Designing a nanobody against a Burkholderiaceae thioesterase domain

The target is a thioesterase domain-containing protein from Burkholderiaceae. Its site combines strands, a helical surface and neighboring loops, and the binder is a 125-residue nanobody. All structures and binding outcomes here are computed predictions, with no measurements behind them.

Target sequence: MYRMNEPVSRPAPPDAVDDTPPDGFVRMATNGGFTAQLGTLYWHAERRAVGIRLGACHLNHLSIPHGGLLATLADTAIGIVLNRESGAKQQSVTAHLSLDYLNTARAGDWIEAQVDVDKMGARLHFATCRLMSGERCLLKANATFAVVRPR

Starting nanobody: DVQLVESGGGLVQPGGSLRLSCAASGRTSRIIAMGWFRQAPGKEREFVVAIELVGYTYDAVSLEGRFTISRDNAKNTVYLQINSLRPEDTAVYYCASATEKSLKNYNRPEDFDYWGQGTLVTVSS

In silico complex, binder last:
């Protein structure tokens, strides 16, 4: 739980934000939908990770990451990894997403949504995701995705 | 199994635009990703942009979004749109395709199985 009645710490200067990703990440092109409103996302196949550089536009009124932004990042990362693990042959949709918010972050922080695939069944896929900034875990997600039948 | 033919290279002035094409033939049903690399004189082959069958695309951060890949599904063709050309963009541009299923970024030459012969882009003042 964040301390809501303490003064908001000084945010990182927005003009000084370094948006260079760590080695091994590639930039994902935005598709113009809801995910595009997150800004630039980065992908690392070997880590099964989606990354983002936290900016001022991602913060809530307390100058910490908006809970909805973090949830969207986790959901998006899980969806990407499950699609890649199926060989891009199965589409799935979120059926359940539970989130524990553990720590906060600041503008300028690099956040990685690291996904573990727990089980890929015929009708349901199960995965977990941890949002990490360095060694600090910001959020833990558990998800169930439902396979969408083709046609 | 897969043959790739690039076209559209040529001489352009700084600030100009160019569209390269890469037509795939042969066993194209096995293609899961296609991409563009470039090689300037005296330098290593460099990742530019890639596209997966599922529709995700990736590009090199250092190129600042000036390079866009698109795909014509009906023709098994990918295009590279190059905008705001600079002299440092002078290079031979290579098309590549991947047919193996694995977890890859598609940003390294070893991630791809088949290569075209390249098309030269020259940017001069």
């Amino acid at each position: 739980m964040y301390r809501m009645n303490e003064p908001v710490s000084r945010p990182a200067p927005p003009d000084a934000v370094d948006d260079t990703p760590p080695d091994g990440f590639v930039r994902m092109a935005t598709n113009g939908g809801f995910t595009a409103q997150l800004g630039t996302l980065y992908w690392h196949a070997e880590r099964r990770a989606v990354g983002i550089r936290l900016g001022a536009c991602h913060l809530n009124h307390l100058s910490i990451p908006h809970g909805g932004l973090l949830a969207t990042l986790a959901d998006t990362a899980i969806g990407i990894v499950l699609n890649r693990e199926s060989g891009a042959k199965q589409q799935s949709v979120t059926a359940h997403l539970s989130l524990d918010y553990l720590n906060t972050a600041r503008a300028g922080d690099w956040i990685e949504a690291q996904v573990d695939v727990d089980k890929m069944g015929a009708r349901l896929h199960f995965a977990t995701c941890r949002l990490m900034s360095g060694e600090r875990c910001l959020l833990k997600a558990n998800a169930t995705f439902a396979v969408v039948r083709p046609r | 199994d897969v043959q790739l033919v690039e076209s559209g290279g040529g001489l352009v002035q700084p600030g100009g635009s160019l569209r390269l094409s890469c037509a795939a033939s042969g066993r194209t049903s096995r293609i899961i990703a296609m991409g563009w690399f470039r090689q300037a004189p005296g330098k290593e082959r460099e990742f530019v942009v890639a596209i997966e069958l599922v529709g995700y695309t990736y590009d090199a951060v250092s190129l600042e979004g000036r390079f866009t890949i698109s795909r014509d599904n009906a023709k098994n063709t990918v295009y590279l749109q190059i905008n705001s050309l600079r002299p440092e963009d002078t290079a031979v541009y290579y098309c590549a395709s991947a047919t193996e299923k694995s977890l890859k970024n598609y940003n390294r030459p070893e991630d791809f199985d088949y290569w075209g012969q390249g098309t030269l882009v020259t940017v001069s003042s």

Numbering is sequential along each chain. The target's strands contribute V26 to M28 and Y42 to H44, and its helices A45, E46, I80, N83 and R84. Each trial changes the parent sequence, meaning the best nanobody so far.

The first trial makes V54L and N105I. In CDR2, V54 grazes target N83 and A88; in CDR3, N105 hydrogen-bonds to the backbone of target G24 and A45. With these installed, the binder is predicted to be inferior, and the parent stays. No reliable pose emerges. Isoleucine cannot make the amide's bonds, though either change could be responsible.

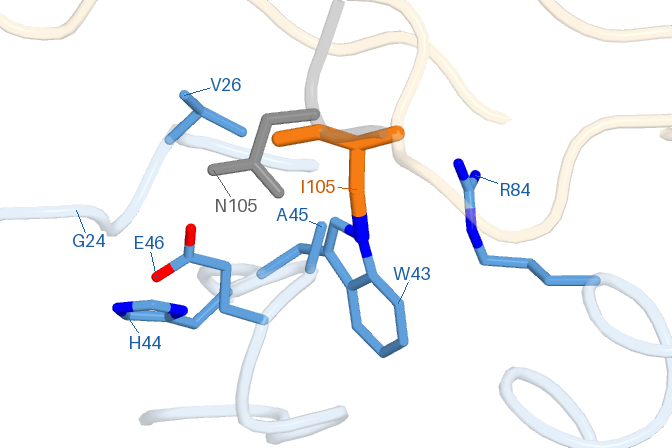
N105I near target G24, W43 and A45, with the old side chain gray, the new one orange and target residues blue. The close-ups each come from a single predicted structure, whose polar contacts are dashed; only those that persist from model to model count as bonds in the text.

Next comes D59W. D59 forms a salt bridge and a backbone hydrogen bond with target R27. The short version: likely better binding, so this becomes the parent. The pose shifts, and W59 keeps the backbone bond while lying against target S9, R10 and P11. That added surface may outweigh the lost charge pair.

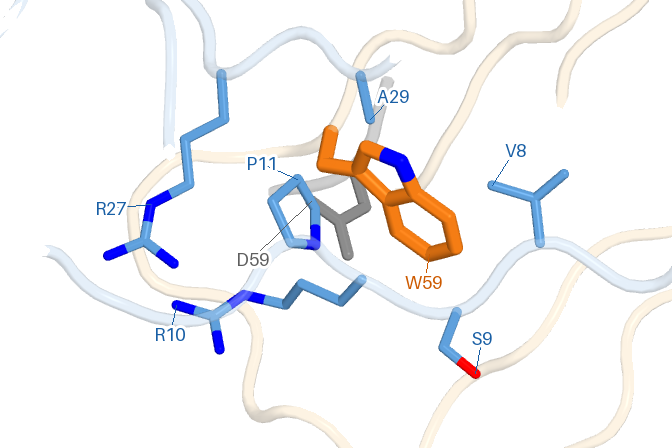
D59W among target S9, R10, P11 and R27, with the old binder laid onto the new pose.

Trial 3 pairs E52N with Y106T. E52 makes a salt bridge with target R84, which Y106 only brushes. The predicted effect is strongly unfavorable, and both are dropped. The binder has no dependable placement. Losing the charge opposite R84 is a plausible cause, but it is not tested alone.

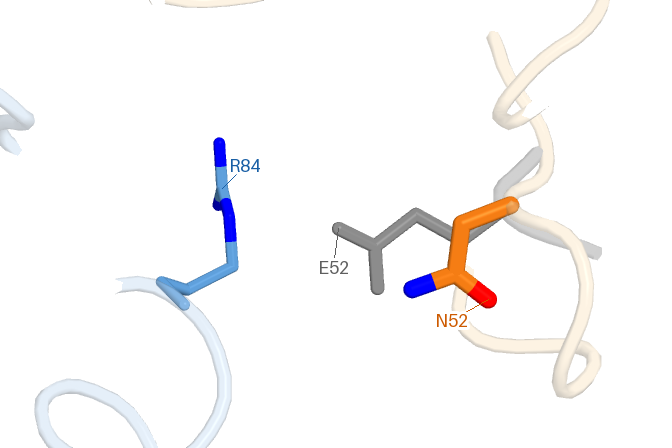
E52N beside target R84, with the variant laid onto the earlier pose.

Trial 4 combines T57S, Y58N and L103Y. T57 bonds to the backbone of target A29, Y58 lies against target V26, M28 and W43, and L103 contacts target W43, R48, R84 and E85. Predicted affinity is roughly maintained, and the parent stays. The binder sits differently, with S57 near target N83, N58 bonded through backbone to target N31, and Y103 against target R84. The tie therefore says little about these changes in the original pose.

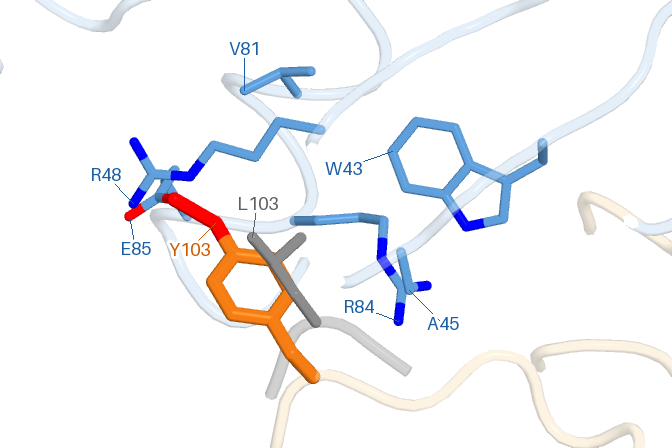
L103Y near target W43, R48, R84 and E85.

Trial 5 makes W59D and K104R. W59 covers target S9 to P11, while K104 has backbone hydrogen bonds with target W43 and R84. With this pair, the binder is expected to be inferior, so the parent stands. The pose shifts, R104 keeps those bonds, and D59 regains its salt bridge to target R27. Giving up the tryptophan's surface probably costs what trial 2 gained.

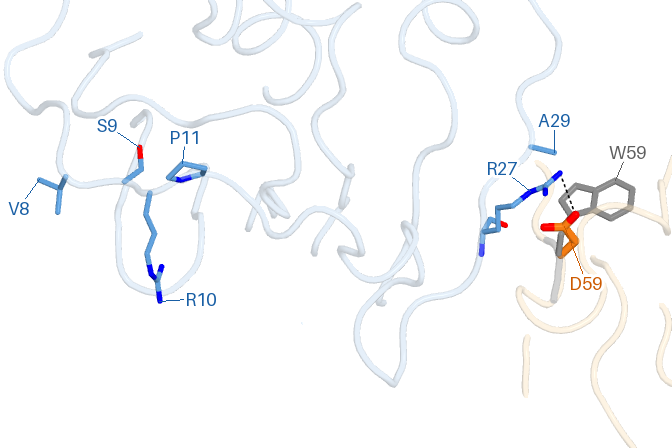
W59D near target S9, R10, P11 and R27.

Trial 6 is N105Y alone. N105 bonds to the backbone of target G24 and A45 and touches target V26. In short, binding is likely much worse, and the change is discarded. No trustworthy pose is found, suggesting that a large ring cannot replace a compact amide against this backbone.

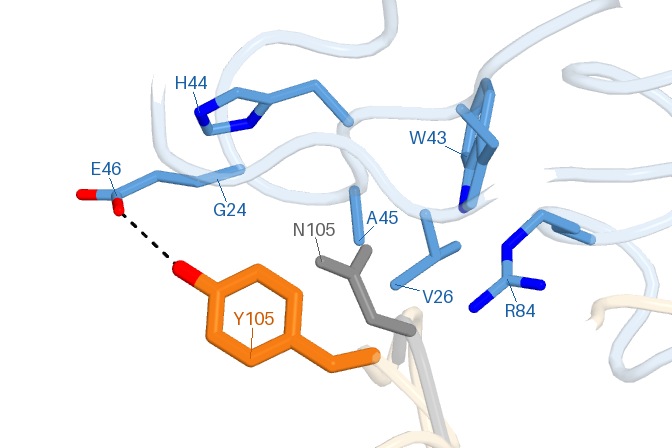
N105Y near target G24, V26 and A45.

Trial 7 brings Y56L, W59D and K101Y. Y56 contacts target M28, A29, T30 and I80, W59 covers target S9 to P11, and K101 puts a positive charge near target R84. The computed effect is strongly favorable, and all three enter the parent. In a shifted pose, L56 nestles against target W43 and I80, D59 pairs with target R27, and Y101 rests on target G87. A better hydrophobic fit and relief of charge repulsion may both contribute, but this trial cannot separate them.

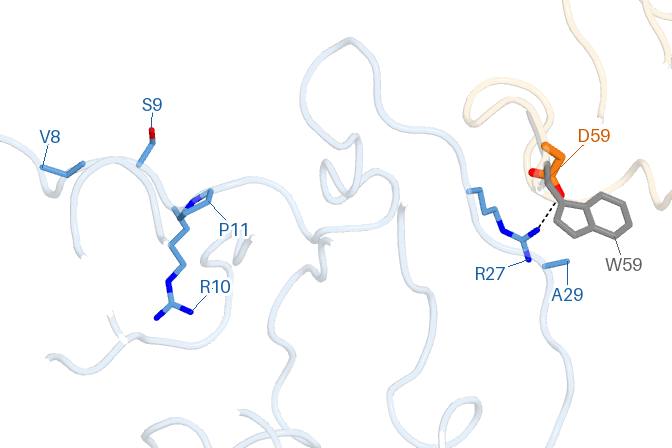
W59D beside target R27, A29 and the stretch from V8 to P11.

Trial 8 tries S102E. S102 has a backbone hydrogen bond with target R84. Predicted affinity worsens sharply, and serine stays. E102 keeps that bond, while binder V61 loses touch with target V26 and Y42 and other contacts appear. These exchanges do not readily explain so large a drop.

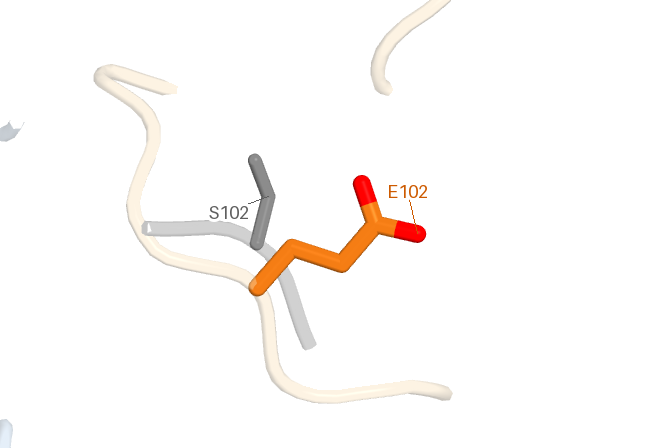
S102E, with no target residue close enough to be drawn.

Trial 9 makes Y58W, S102P and Y106N. Y58 rests on target V26 and W43, S102 bonds to target R84, and Y106 skims that same arginine. With these installed, the binder is predicted to be far inferior, and none is kept. No pose is well defined. Tryptophan may crowd the site or proline may distort CDR3, but the cause is unresolved.

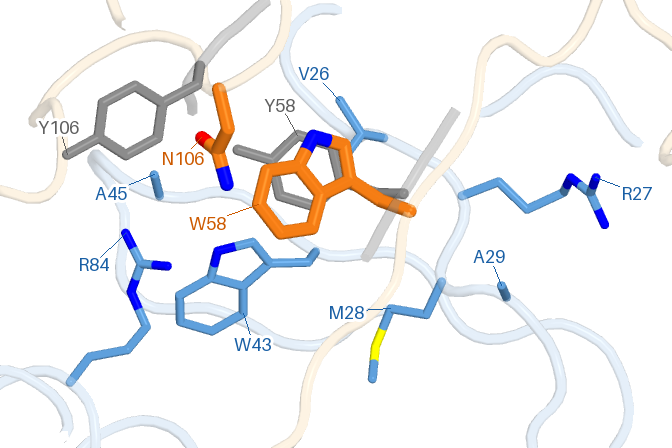
Y58W and Y106N near target V26, W43 and R84.

Trial 10 pairs L53R with L103Q. L53 has no steady target contact, and L103 shares a backbone hydrogen bond with target E46. The short version: likely better binding, and both join the parent. Their own contacts are unchanged, but binder V54 gains a backbone hydrogen bond with target N83 and contact with target R84 and G87. The benefit may be indirect, through the seating of CDR2, and neither change can be credited alone.

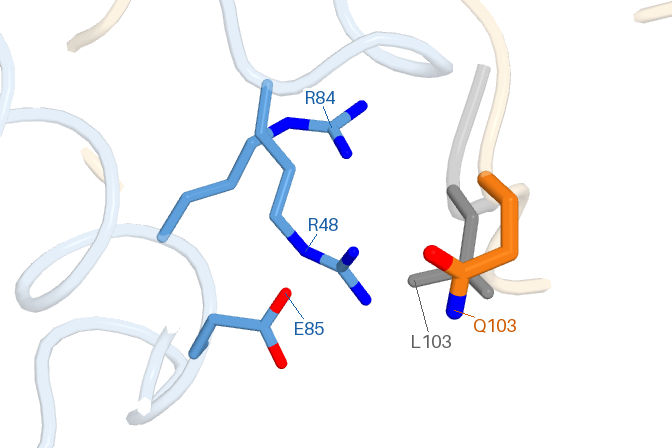
L103Q near target R48, R84 and E85.

Trial 11 makes L56M and D59L. L56 sits against target W43 and I80, and D59 forms the salt bridge with target R27. The modelled effect is strongly unfavorable, so the parent is retained. M56 additionally reaches target M28, and L59 keeps the backbone bond but has no charge to offer. Binder V54 also loses its hold on target N83 and R84. These polar losses may outweigh the added hydrophobic contact.

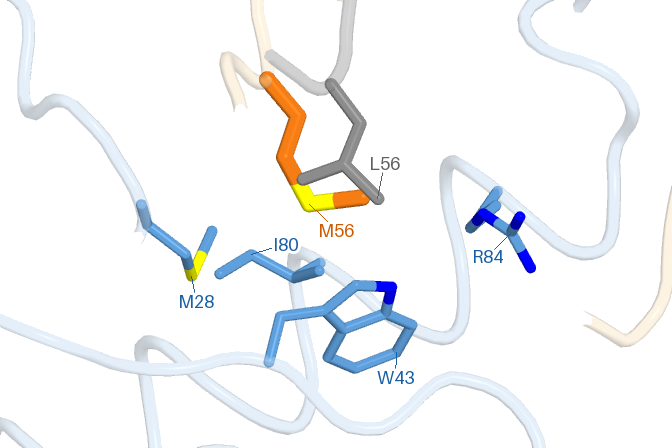
L56M among target M28, W43, I80 and R84.

Trial 12 combines Y58F and D59W. Y58 lies on target V26 and W43, and D59 pairs with target R27. Expected affinity falls steeply, and both are rejected. The pose shifts and F58 adds target M28, but W59 keeps only the backbone bond, without reaching target S9 to P11 as it did in trial 2. Tryptophan's value seems to depend on the surrounding sequence, although Y58F may share the blame.

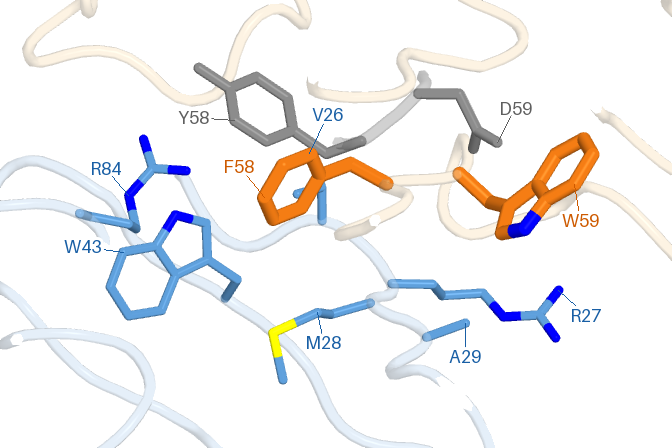
Y58F and D59W near target V26, R27, M28 and W43.

Trial 13 makes Y58Q and Y106P. Y58 covers target V26 and W43, while Y106 has only slight contact with target R84. With these in place, the binder is expected to be much inferior, and the parent stays. Its placement becomes uncertain, perhaps from losing the aromatic ring at 58 or constraining CDR3 with proline.

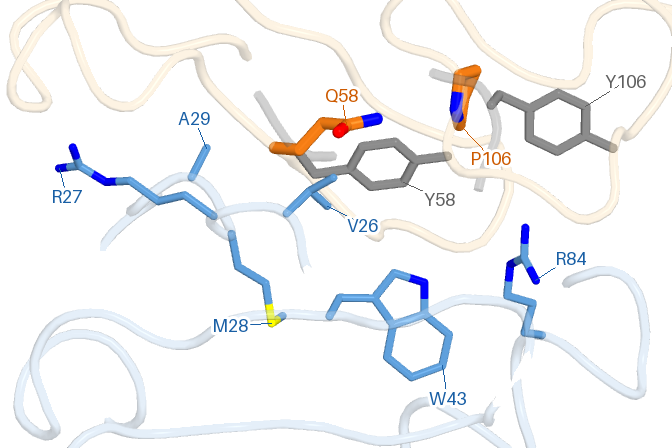
Y58Q and Y106P near target V26, W43 and R84.

Trial 14 brings E52S, V54I and N105Q. E52 pairs with target R84, V54 fits against target N83, R84, G87 and A88, and N105 bonds to target G24, W43 and A45. In brief, binding is likely far worse, and nothing carries forward. No reliable pose remains. Glutamine's extra length could misplace the amide, but the lost salt bridge or bulkier I54 could matter as much.

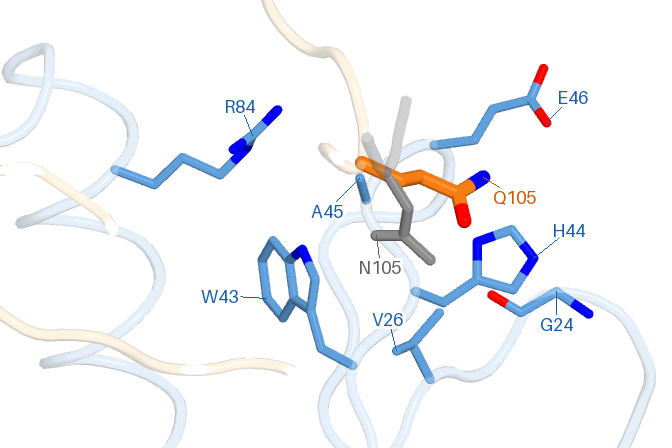
N105Q near target G24, W43 and A45.

Trial 15 is N105F alone. N105 hydrogen-bonds to the backbone of target G24, W43 and A45. The predicted effect is strongly unfavorable, so asparagine stays. As with tyrosine, the binder finds no convincing pose, which again suggests a need for a short, precisely placed polar group.

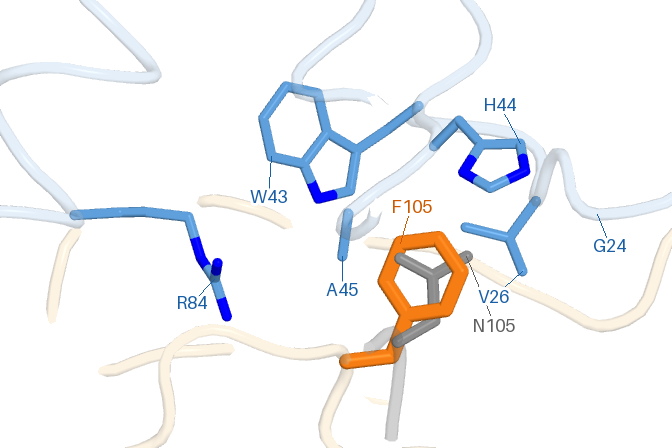
N105F near target G24, V26, W43 and A45.

Trial 16 makes Y58R, D59E and N107F. Y58 contacts target V26 and W43, D59 holds target R27, and N107 touches target V26. Computed affinity worsens greatly, and the parent stands. The binder adopts another pose, with R58 against target A88 and neither E59 nor F107 in steady contact. Together the changes appear to remove its grip on the strands.

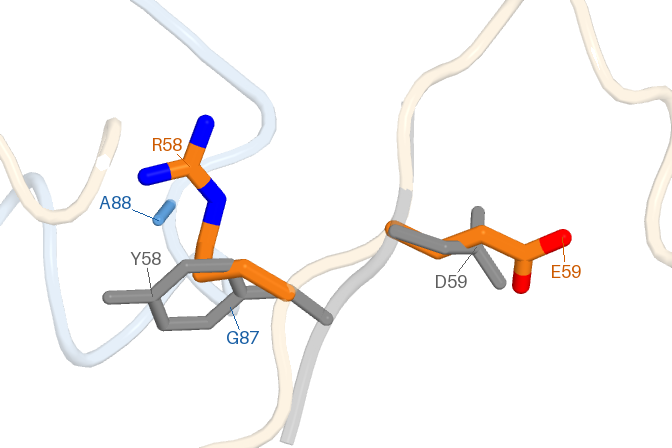
Y58R and D59E with target G87 and A88, the old binder laid onto the new pose.

Trial 17 is L56Y alone. L56 lies against target W43 and I80. With tyrosine restored, the binder is predicted to be far inferior, so leucine stays. Y56 keeps target I80 but trades W43 for M28 and T30, while binder V54 loses its contacts with target N83, R84 and G87. The larger ring probably unseats CDR2, which supports a role for Y56L in trial 7.

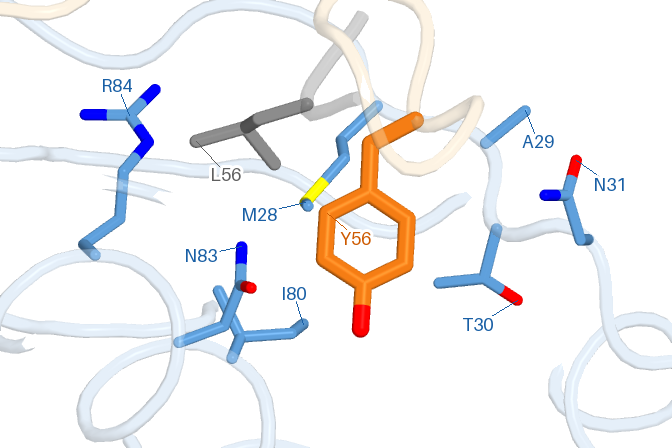
L56Y near target M28, T30, I80 and N83.

Trial 18 combines Y58W, S102E and N105E. Y58 rests on target V26 and W43, S102 bonds to target R84, and N105 bonds to target G24, W43 and A45. The short version: likely much worse binding, and the parent is kept. No dependable pose emerges. S102E was already predicted to hurt alone, and glutamate at 105 cannot donate hydrogen bonds as asparagine does, so several causes are plausible.

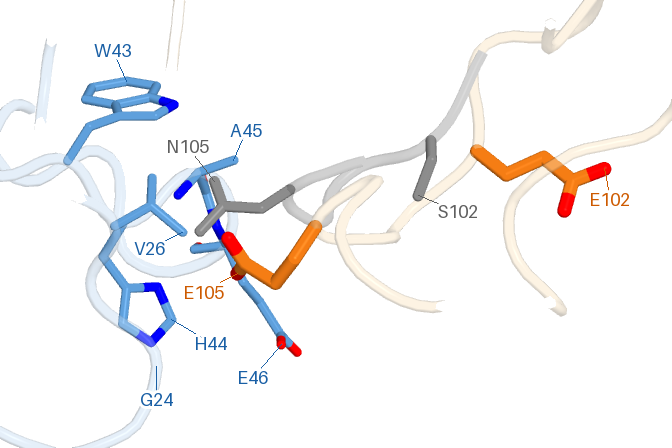
N105E and S102E with target G24, W43, A45 and E46, the variant laid onto the earlier pose.

The best design overall comes from trial 10 and carries L53R, Y56L, K101Y and L103Q, with position 59 back at aspartate. It is predicted to bind far better than the start, through a confidently modelled interface.

Final nanobody: DVQLVESGGGLVQPGGSLRLSCAASGRTSRIIAMGWFRQAPGKEREFVVAIERVGLTYDAVSLEGRFTISRDNAKNTVYLQINSLRPEDTAVYYCASATEYSQKNYNRPEDFDYWGQGTLVTVSS

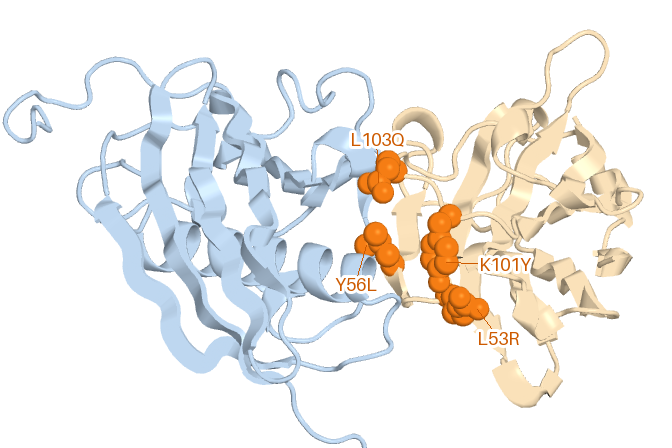
The final complex, with the target pale blue, the binder pale orange and side chains that differ from the start as orange spheres.

The predictions favor a binder that grips the target's strands and helical surface together. In CDR2, that means leucine at 56 against target W43 and I80, tyrosine at 58 over target V26 and W43, and valine at 54 beside target N83 to A88. Acidic E52 and D59 meet target R84 and R27, while binder residues 57 and 59 bond to the strand edge and adjoining loop through their backbones. Framework V61 adds hydrophobic contact with target P21, V26 and Y42.

In CDR3, the predictions favor serine at 102 and, most consistently, asparagine at 105, bonded to the backbone of target G24, W43 and A45. Y101, Q103 and R53 are supported only in combination with other changes. The clearest things to avoid are an aromatic ring at 105, tyrosine at 56 and glutamate at 102. Tryptophan at 59 appears useful only when it can reach target S9 to P11.